Substitutions in a minibinder against a Bacteroides DUF5018 protein

The binder covers a patch of strands and loops on a DUF5018 domain-containing protein from Bacteroides, where aromatic, aliphatic and charged side chains lie beside exposed backbone.

The target, possibly one domain of the full protein: MRNMKKYIYLFIMLVCIMSSCTRPEDGLVIPPSINANLTRFRVYQNQNIYFDATIDQEAHTVSLTIPEGIDKTTIRPEIIVSEGAVVTPASGAMQDFTNPVEYTVVSPNGETTNVYTVTVNY

The starting binder, a helical design of 66 residues: DPFAFLFFFLRRMNDREGFNEAIQMVAQYGEEETRRRARQIEDPAFRRRFLRLFRRARRYLRRLAQ

Computed backbone of the complex, before any changes:
């Protein structure tokens, strides 16, 4: 959708402006994190039961096994990434995991992009 | 509706995780839509908590734009 591209583009523009602009004057200047890690991929069965994926940070693979009662064609995963990073598709967005799905994480400073392949099995 | 699931996730998060989630929400859906949906939250305590996280996320993203 054009709206998603607009927000992604705005984020990238924000990072580019950082490289040439005055730093925030107040408080400590903490360098933007270059980390673009996917650190949680979770699927809820209900309010009390959830399943966490195993994540390989070197291979950028995410593997999750869920019970057959959960329809893997309509999963809305909870996704946590490095502070300030952005993941696409977004956390909570419905996805079909009949086949593996790629999730792209971009660091706050825009310098790092990691693509994770997520596989959901029964 | 992704906001129903995002608010469900956020209720279970601590403030650090919630702040990061709010950043992603504002980046993906924009300030106006995120605020509009936040004001529709029925639970007053959670609505106030999320609006605090939202204001921090908005401030963070606006600082990156400067």
């Amino acid at each position: 959708m054009r709206n998603m591209k607009k927000y992604i583009y705005l984020f990238i523009m924000l990072v580019c402006i950082m490289s040439s602009c005055t730093r925030p004057e107040d408080g400590l200047v903490i360098p933007p994190s270059i980390n673009a890690n996917l650190t949680r991929f979770r699927v809820y069965q209900n309010q009390n039961i959830y399943f966490d994926a195993t994540i390989d940070q070197e291979a950028h693979t995410v593997s999750l096994t869920i019970p057959e009662g959960i329809d893997k064609t309509t999963i809305r995963p909870e996704i946590i990434v490095s502070e300030g990073a952005v993941v696409t598709p977004a956390s909570g967005a419905m996805q079909d995991f009949t086949n593996p799905v790629e999730y792209t994480v971009v660091s706050p400073n825009g310098e790092t992009t990691n693509v994770y392949t997520v596989t959901v099995n029964y | 509706d992704p906001f129903a699931f995002l608010f469900f996730f956020l209720r279970r998060m601590n403030d650090r995780e919630g702040f990061n989630e709010a950043i992603q929400m504002v980046a993906q859906y924009g300030e106006e839509e995120t605020r509009r949906r936040a004001r529709q939250i029925e639970d007053p305590a959670f609505r106030r908590r999320f609006l605090r996280l939202f204001r921090r996320a908005r401030r963070y993203l606006r600082r990156l734009a400067q």

All structures and effects on binding here are computed from a model's view of the interface, and none is measured. Each round makes one substitution in the parent, the best binder so far.

Round 1. Problem: Binder A27, on helix 2, grazes target V86. Can A27E be regarded as beneficial? Solution: No, it is predicted to be very detrimental, and the parent stays. The binder has no reliable placement, so contacts offer no explanation, though a negative charge may suit this spot poorly.

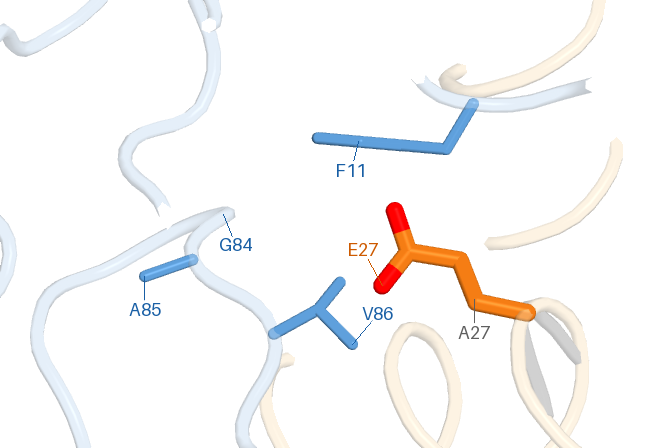
A27E laid onto the parent's pose near target G84, A85 and V86, with the old side chain gray, the new one orange and target residues blue. In every panel, a dashed line is a polar contact in that particular model; some don't hold up in repeat predictions, and the text doesn't count them.

Round 2. Problem: Binder L61, on helix 4, has no consistent contact with the target. Does L61F raise binding? Solution: It doesn't; predicted binding is flat, and L61 stays. Binder Q24 and A27 gain contacts, but the new ring finds no lasting partner, which probably explains the indifference.

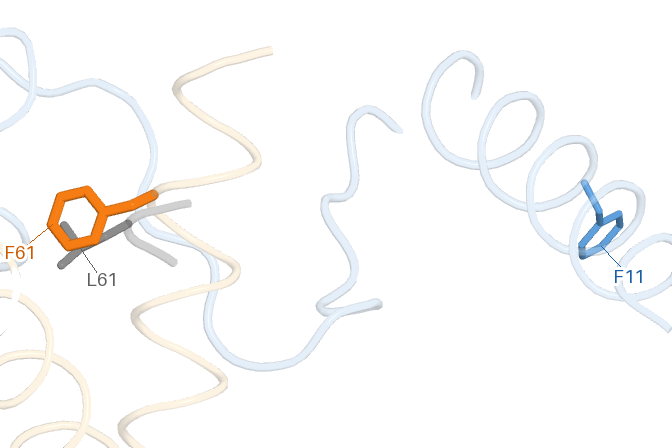
L61F, shown with target F11.

Round 3. Problem: Binder F9, on helix 1, nestles among target Y44, P77, E78 and G92. Does F9R push affinity up or down? Solution: Sharply down, in the prediction, so F9 stays. No dependable binding mode emerges. A flexible, charged chain probably cannot replace the ring's broad packing.

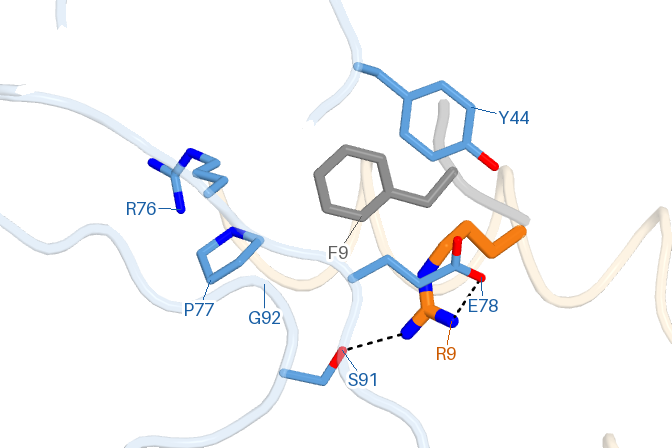
F9R among target Y44, P77, E78 and G92.

Round 4. Problem: Binder F8, on helix 1, rests against target Y44 and Q47. Would F8D be worth keeping? Solution: No, computed binding declines steeply. The placement becomes uncertain, plausibly because a short, charged aspartate cannot cover the target's tyrosine.

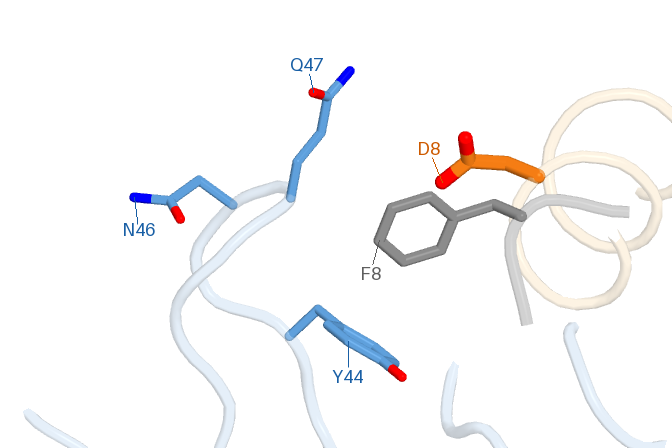
F8D beside target Y44, N46 and Q47.

Round 5. Problem: Does A27K, at the binder alanine that skims target V86, leave binding intact? Solution: Yes, predicted binding is essentially untouched, and the parent stays. In a shifted pose, the lysine lies against target V86 and hydrogen-bonds to the G84 backbone. Binder L64 reaches target P32, while binder E21 loses its bond to target S91. Since a long side chain fits, glutamate's trouble is more likely charge than size.

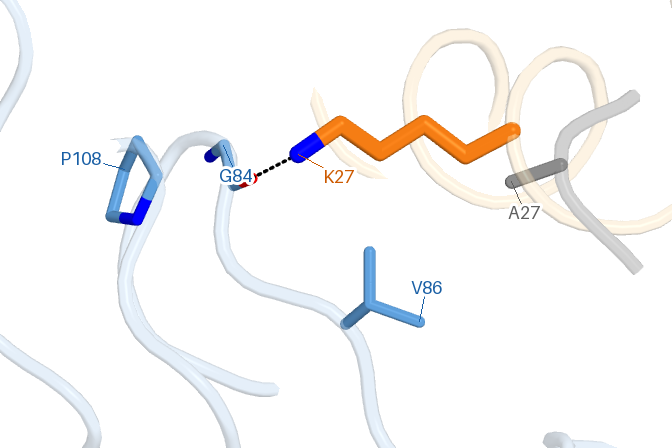
A27K with target G84, V86 and P108.

Round 6. Problem: Binder Q24, on helix 2, lightly brushes target I79, V81, A85, V86 and V87. What does Q24F do to affinity? Solution: Predicted affinity decreases greatly, and Q24 stays. No convincing complex forms. Despite the nonpolar neighbours, a rigid ring may be too bulky here, and it cannot hydrogen-bond to their backbone.

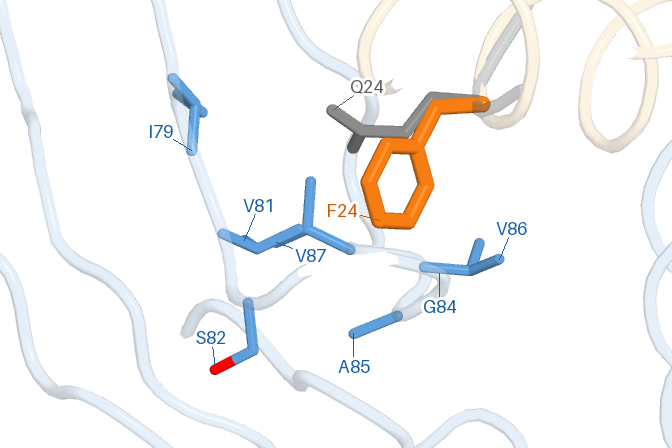
Q24F laid onto the parent's pose among target I79, V81, A85, V86 and V87.

Round 7. Problem: Can F8L, which replaces the binder ring lying on target Y44 and Q47, be regarded as beneficial? Solution: No, it is predicted to be detrimental, so F8 stays. The binder's position is again unsettled, suggesting that hydrophobicity alone does not replace a flat aromatic face.

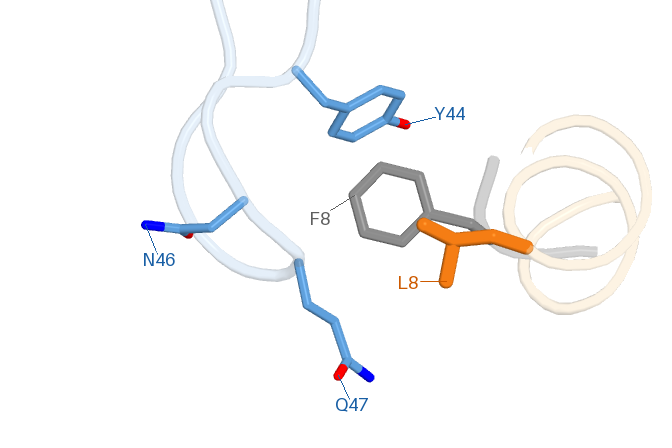
F8L beside target Y44, N46 and Q47.

Round 8. Problem: Binder E21, on helix 2, hydrogen-bonds to target S91. Does E21M raise binding? Solution: It does, by a large predicted margin, and this variant becomes the parent. Methionine packs against target S91, the pose shifts, and binder A27 settles onto target V86. Burying a neutral side chain probably costs less than stripping water from a carboxylate.

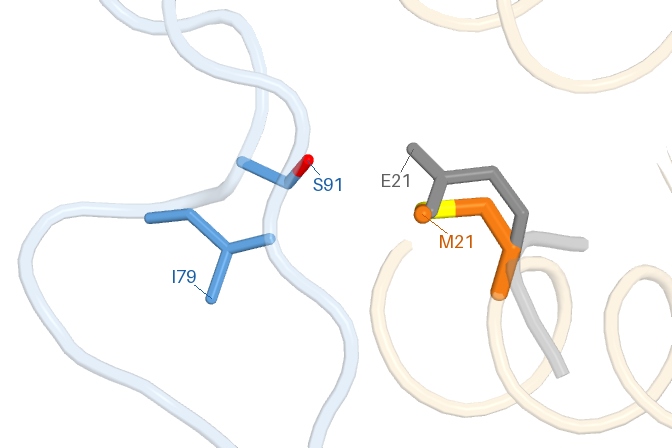
E21M with target I79 and S91.

Round 9. Problem: Binder N20, on helix 2, now hydrogen-bonds to the backbone of target V81 and G84. Does N20H push affinity up or down? Solution: Down, as modelled, so N20 stays. Histidine leans on target E83 instead. Binder Q24 gains backbone bonds to target I79 and V81, but binder A27 leaves target V86. The small amide seems to fit this backbone better.

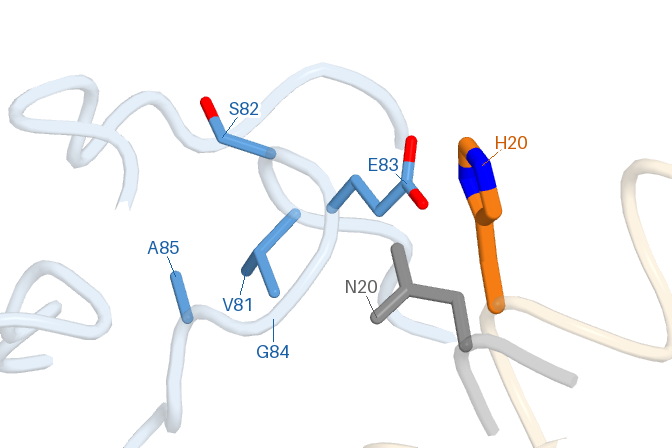
N20H near target V81, E83 and G84.

Round 10. Problem: Binder F8 still covers target Y44 and Q47. Would F8M be worth keeping? Solution: No, predicted binding declines heavily. No trustworthy pose results, and flexible methionine presumably lacks the flat surface this site favors.

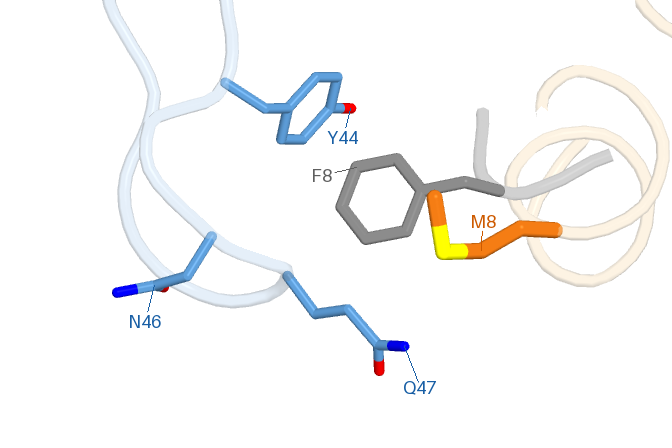
F8M beside target Y44, N46 and Q47.

Round 11. Problem: In the E21M parent, binder F9 still contacts target Y44, P77, E78 and G92. Does F9R leave binding intact here? Solution: No, it severely impairs predicted binding and is dropped. Arginine packs against target Y44 and E78, with a hydrogen bond to the first and a salt bridge to the second, but sits near the like charge of target R42. The pose shifts, and despite gains elsewhere, binder F8 and R12 lose target Y44 and binder M13 loses target E78. The new polar bonds apparently cannot repay the repulsion and lost packing.

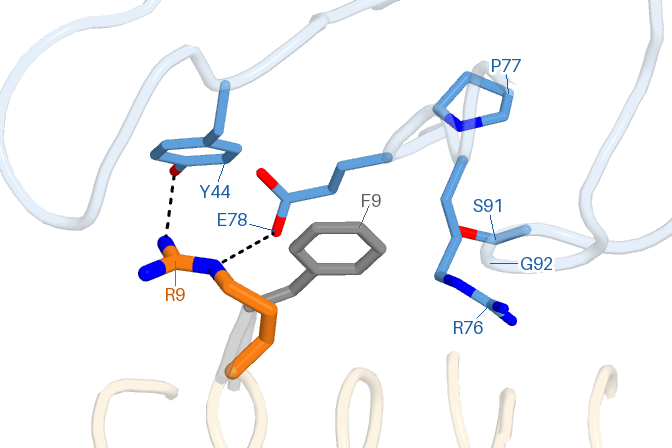
F9R among target Y44, P77, E78 and G92.

Round 12. Problem: What does F8R, at the binder's contact with target Y44 and Q47, do to affinity? Solution: Computed affinity decreases greatly, and F8 stays. The binder cannot be placed with confidence. Arginine can stack on tyrosine, but here it appears to be no substitute for the ring.

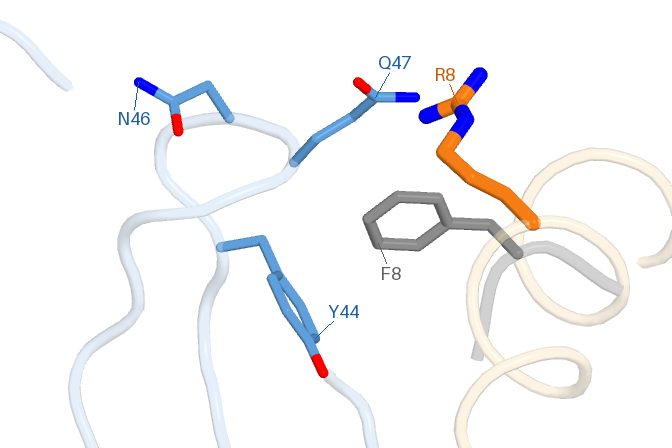
F8R laid onto the parent's pose beside target Y44, N46 and Q47.

Round 13. Problem: Binder F5, on helix 1, lies against target R76. Can F5W be regarded as beneficial? Solution: No, it is predicted to be inconsequential, and the parent stays. Tryptophan touches the same arginine, while binder N20 trades a backbone bond from target G84 to S82. Extra aromatic surface seems to add nothing.

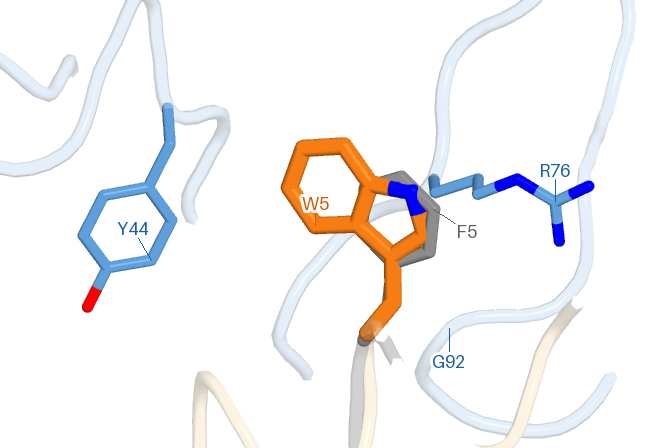
F5W with target Y44, R76 and G92.

Round 14. Problem: Does F5T, at the same binder contact with target R76, raise binding? Solution: It does in the prediction, and F5T joins E21M in the parent. Threonine touches both target R76 and G92. Binder Q24 gains a backbone bond to target I79, while binder N20 loses its bond to target G84. A smaller side chain may let the helix sit closer.

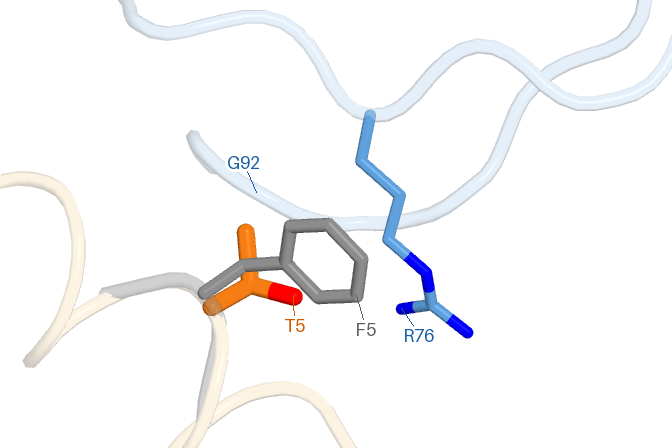
F5T with target R76 and G92.

Round 15. Problem: Binder N20 retains its hydrogen bond to the backbone of target V81. Does N20M push affinity up or down? Solution: Down, by computation, so N20 stays. Methionine rests on target E83. Binder M13 and E17 gain contact with target I80, but binder Q24 loses its bond to target I79. As with histidine, giving up the amide's backbone bonding is the likely cost.

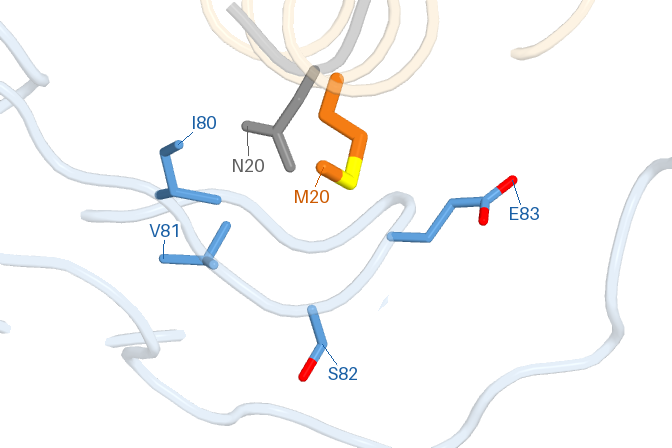
N20M near target I80, V81 and E83.

Round 16. Problem: Binder D1, in the loop before helix 1, only just reaches target R76. Would D1I be worth keeping? Solution: No, predicted binding declines sharply. No reliable pose remains, which so faint a contact hardly explains. Aspartate may stabilize the start of the helix or attract the arginine from a distance.

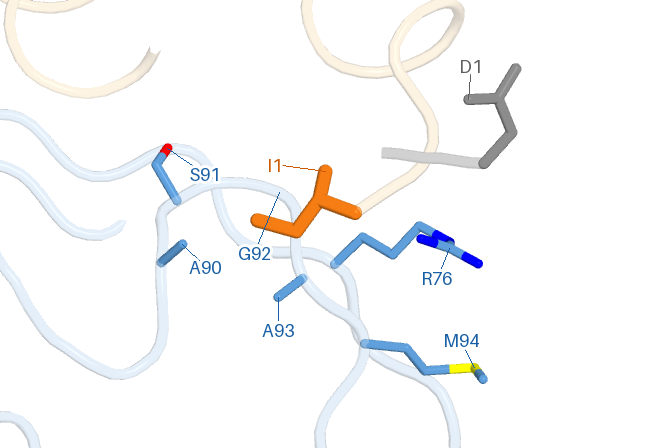
D1I laid onto the parent's pose near target R76, S91 and G92.

Round 17. Problem: Binder Q28, on helix 2, touches target A90. Does Q28H leave binding intact? Solution: Yes, and it improves predicted binding, so it is kept. Histidine retains target A90, adds packing against V86 and hydrogen-bonds to the V87 backbone. Its polar ring probably suits a strand that offers both nonpolar surface and an available backbone group.

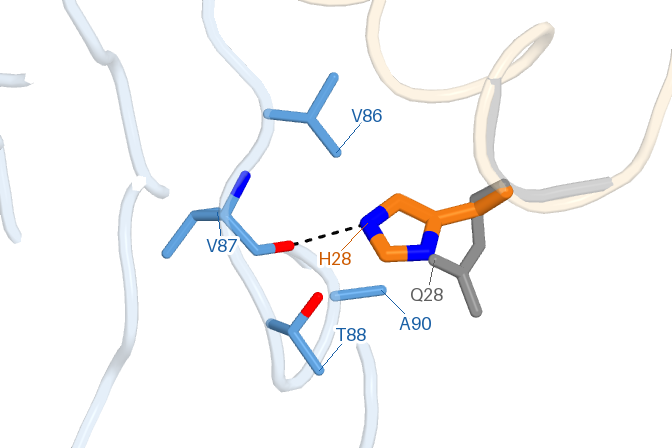
Q28H with target V86, V87 and A90.

The best design overall carries F5T/E21M/Q28H. Its interface is confidently modelled, and it is predicted to bind far better than the start.

Its sequence: DPFATLFFFLRRMNDREGFNMAIQMVAHYGEEETRRRARQIEDPAFRRRFLRLFRRARRYLRRLAQ

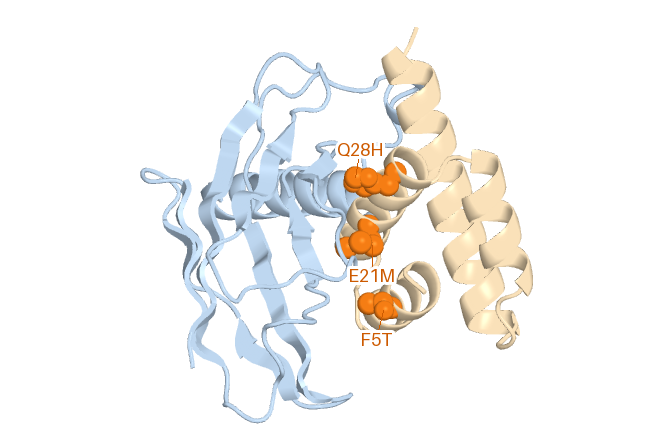
The final complex, with the target pale blue, the binder pale orange and the F5T/E21M/Q28H side chains as orange spheres.

On binder helix 1, the predictions favor two phenylalanines around target Y44: F8, which also meets target Q47, and F9, which reaches target P77, E78 and G92. At binder position 5, beside target R76, small threonine does better than either aromatic residue. Binder R12 contacts target Y44 and Q47, and binder E17 forms a salt bridge with target R40, though neither is tested by substitution.

On helix 2, the predictions favor neutral methionine at position 21 against target S91, along with side chains that hydrogen-bond to the target's backbone: binder N20 to target V81, binder Q24 to target I79, and binder H28 to target V87. They argue against giving the binder a nonaromatic residue at 8, arginine at 9, histidine or methionine at 20, phenylalanine at 24, glutamate at 27, or isoleucine in place of D1.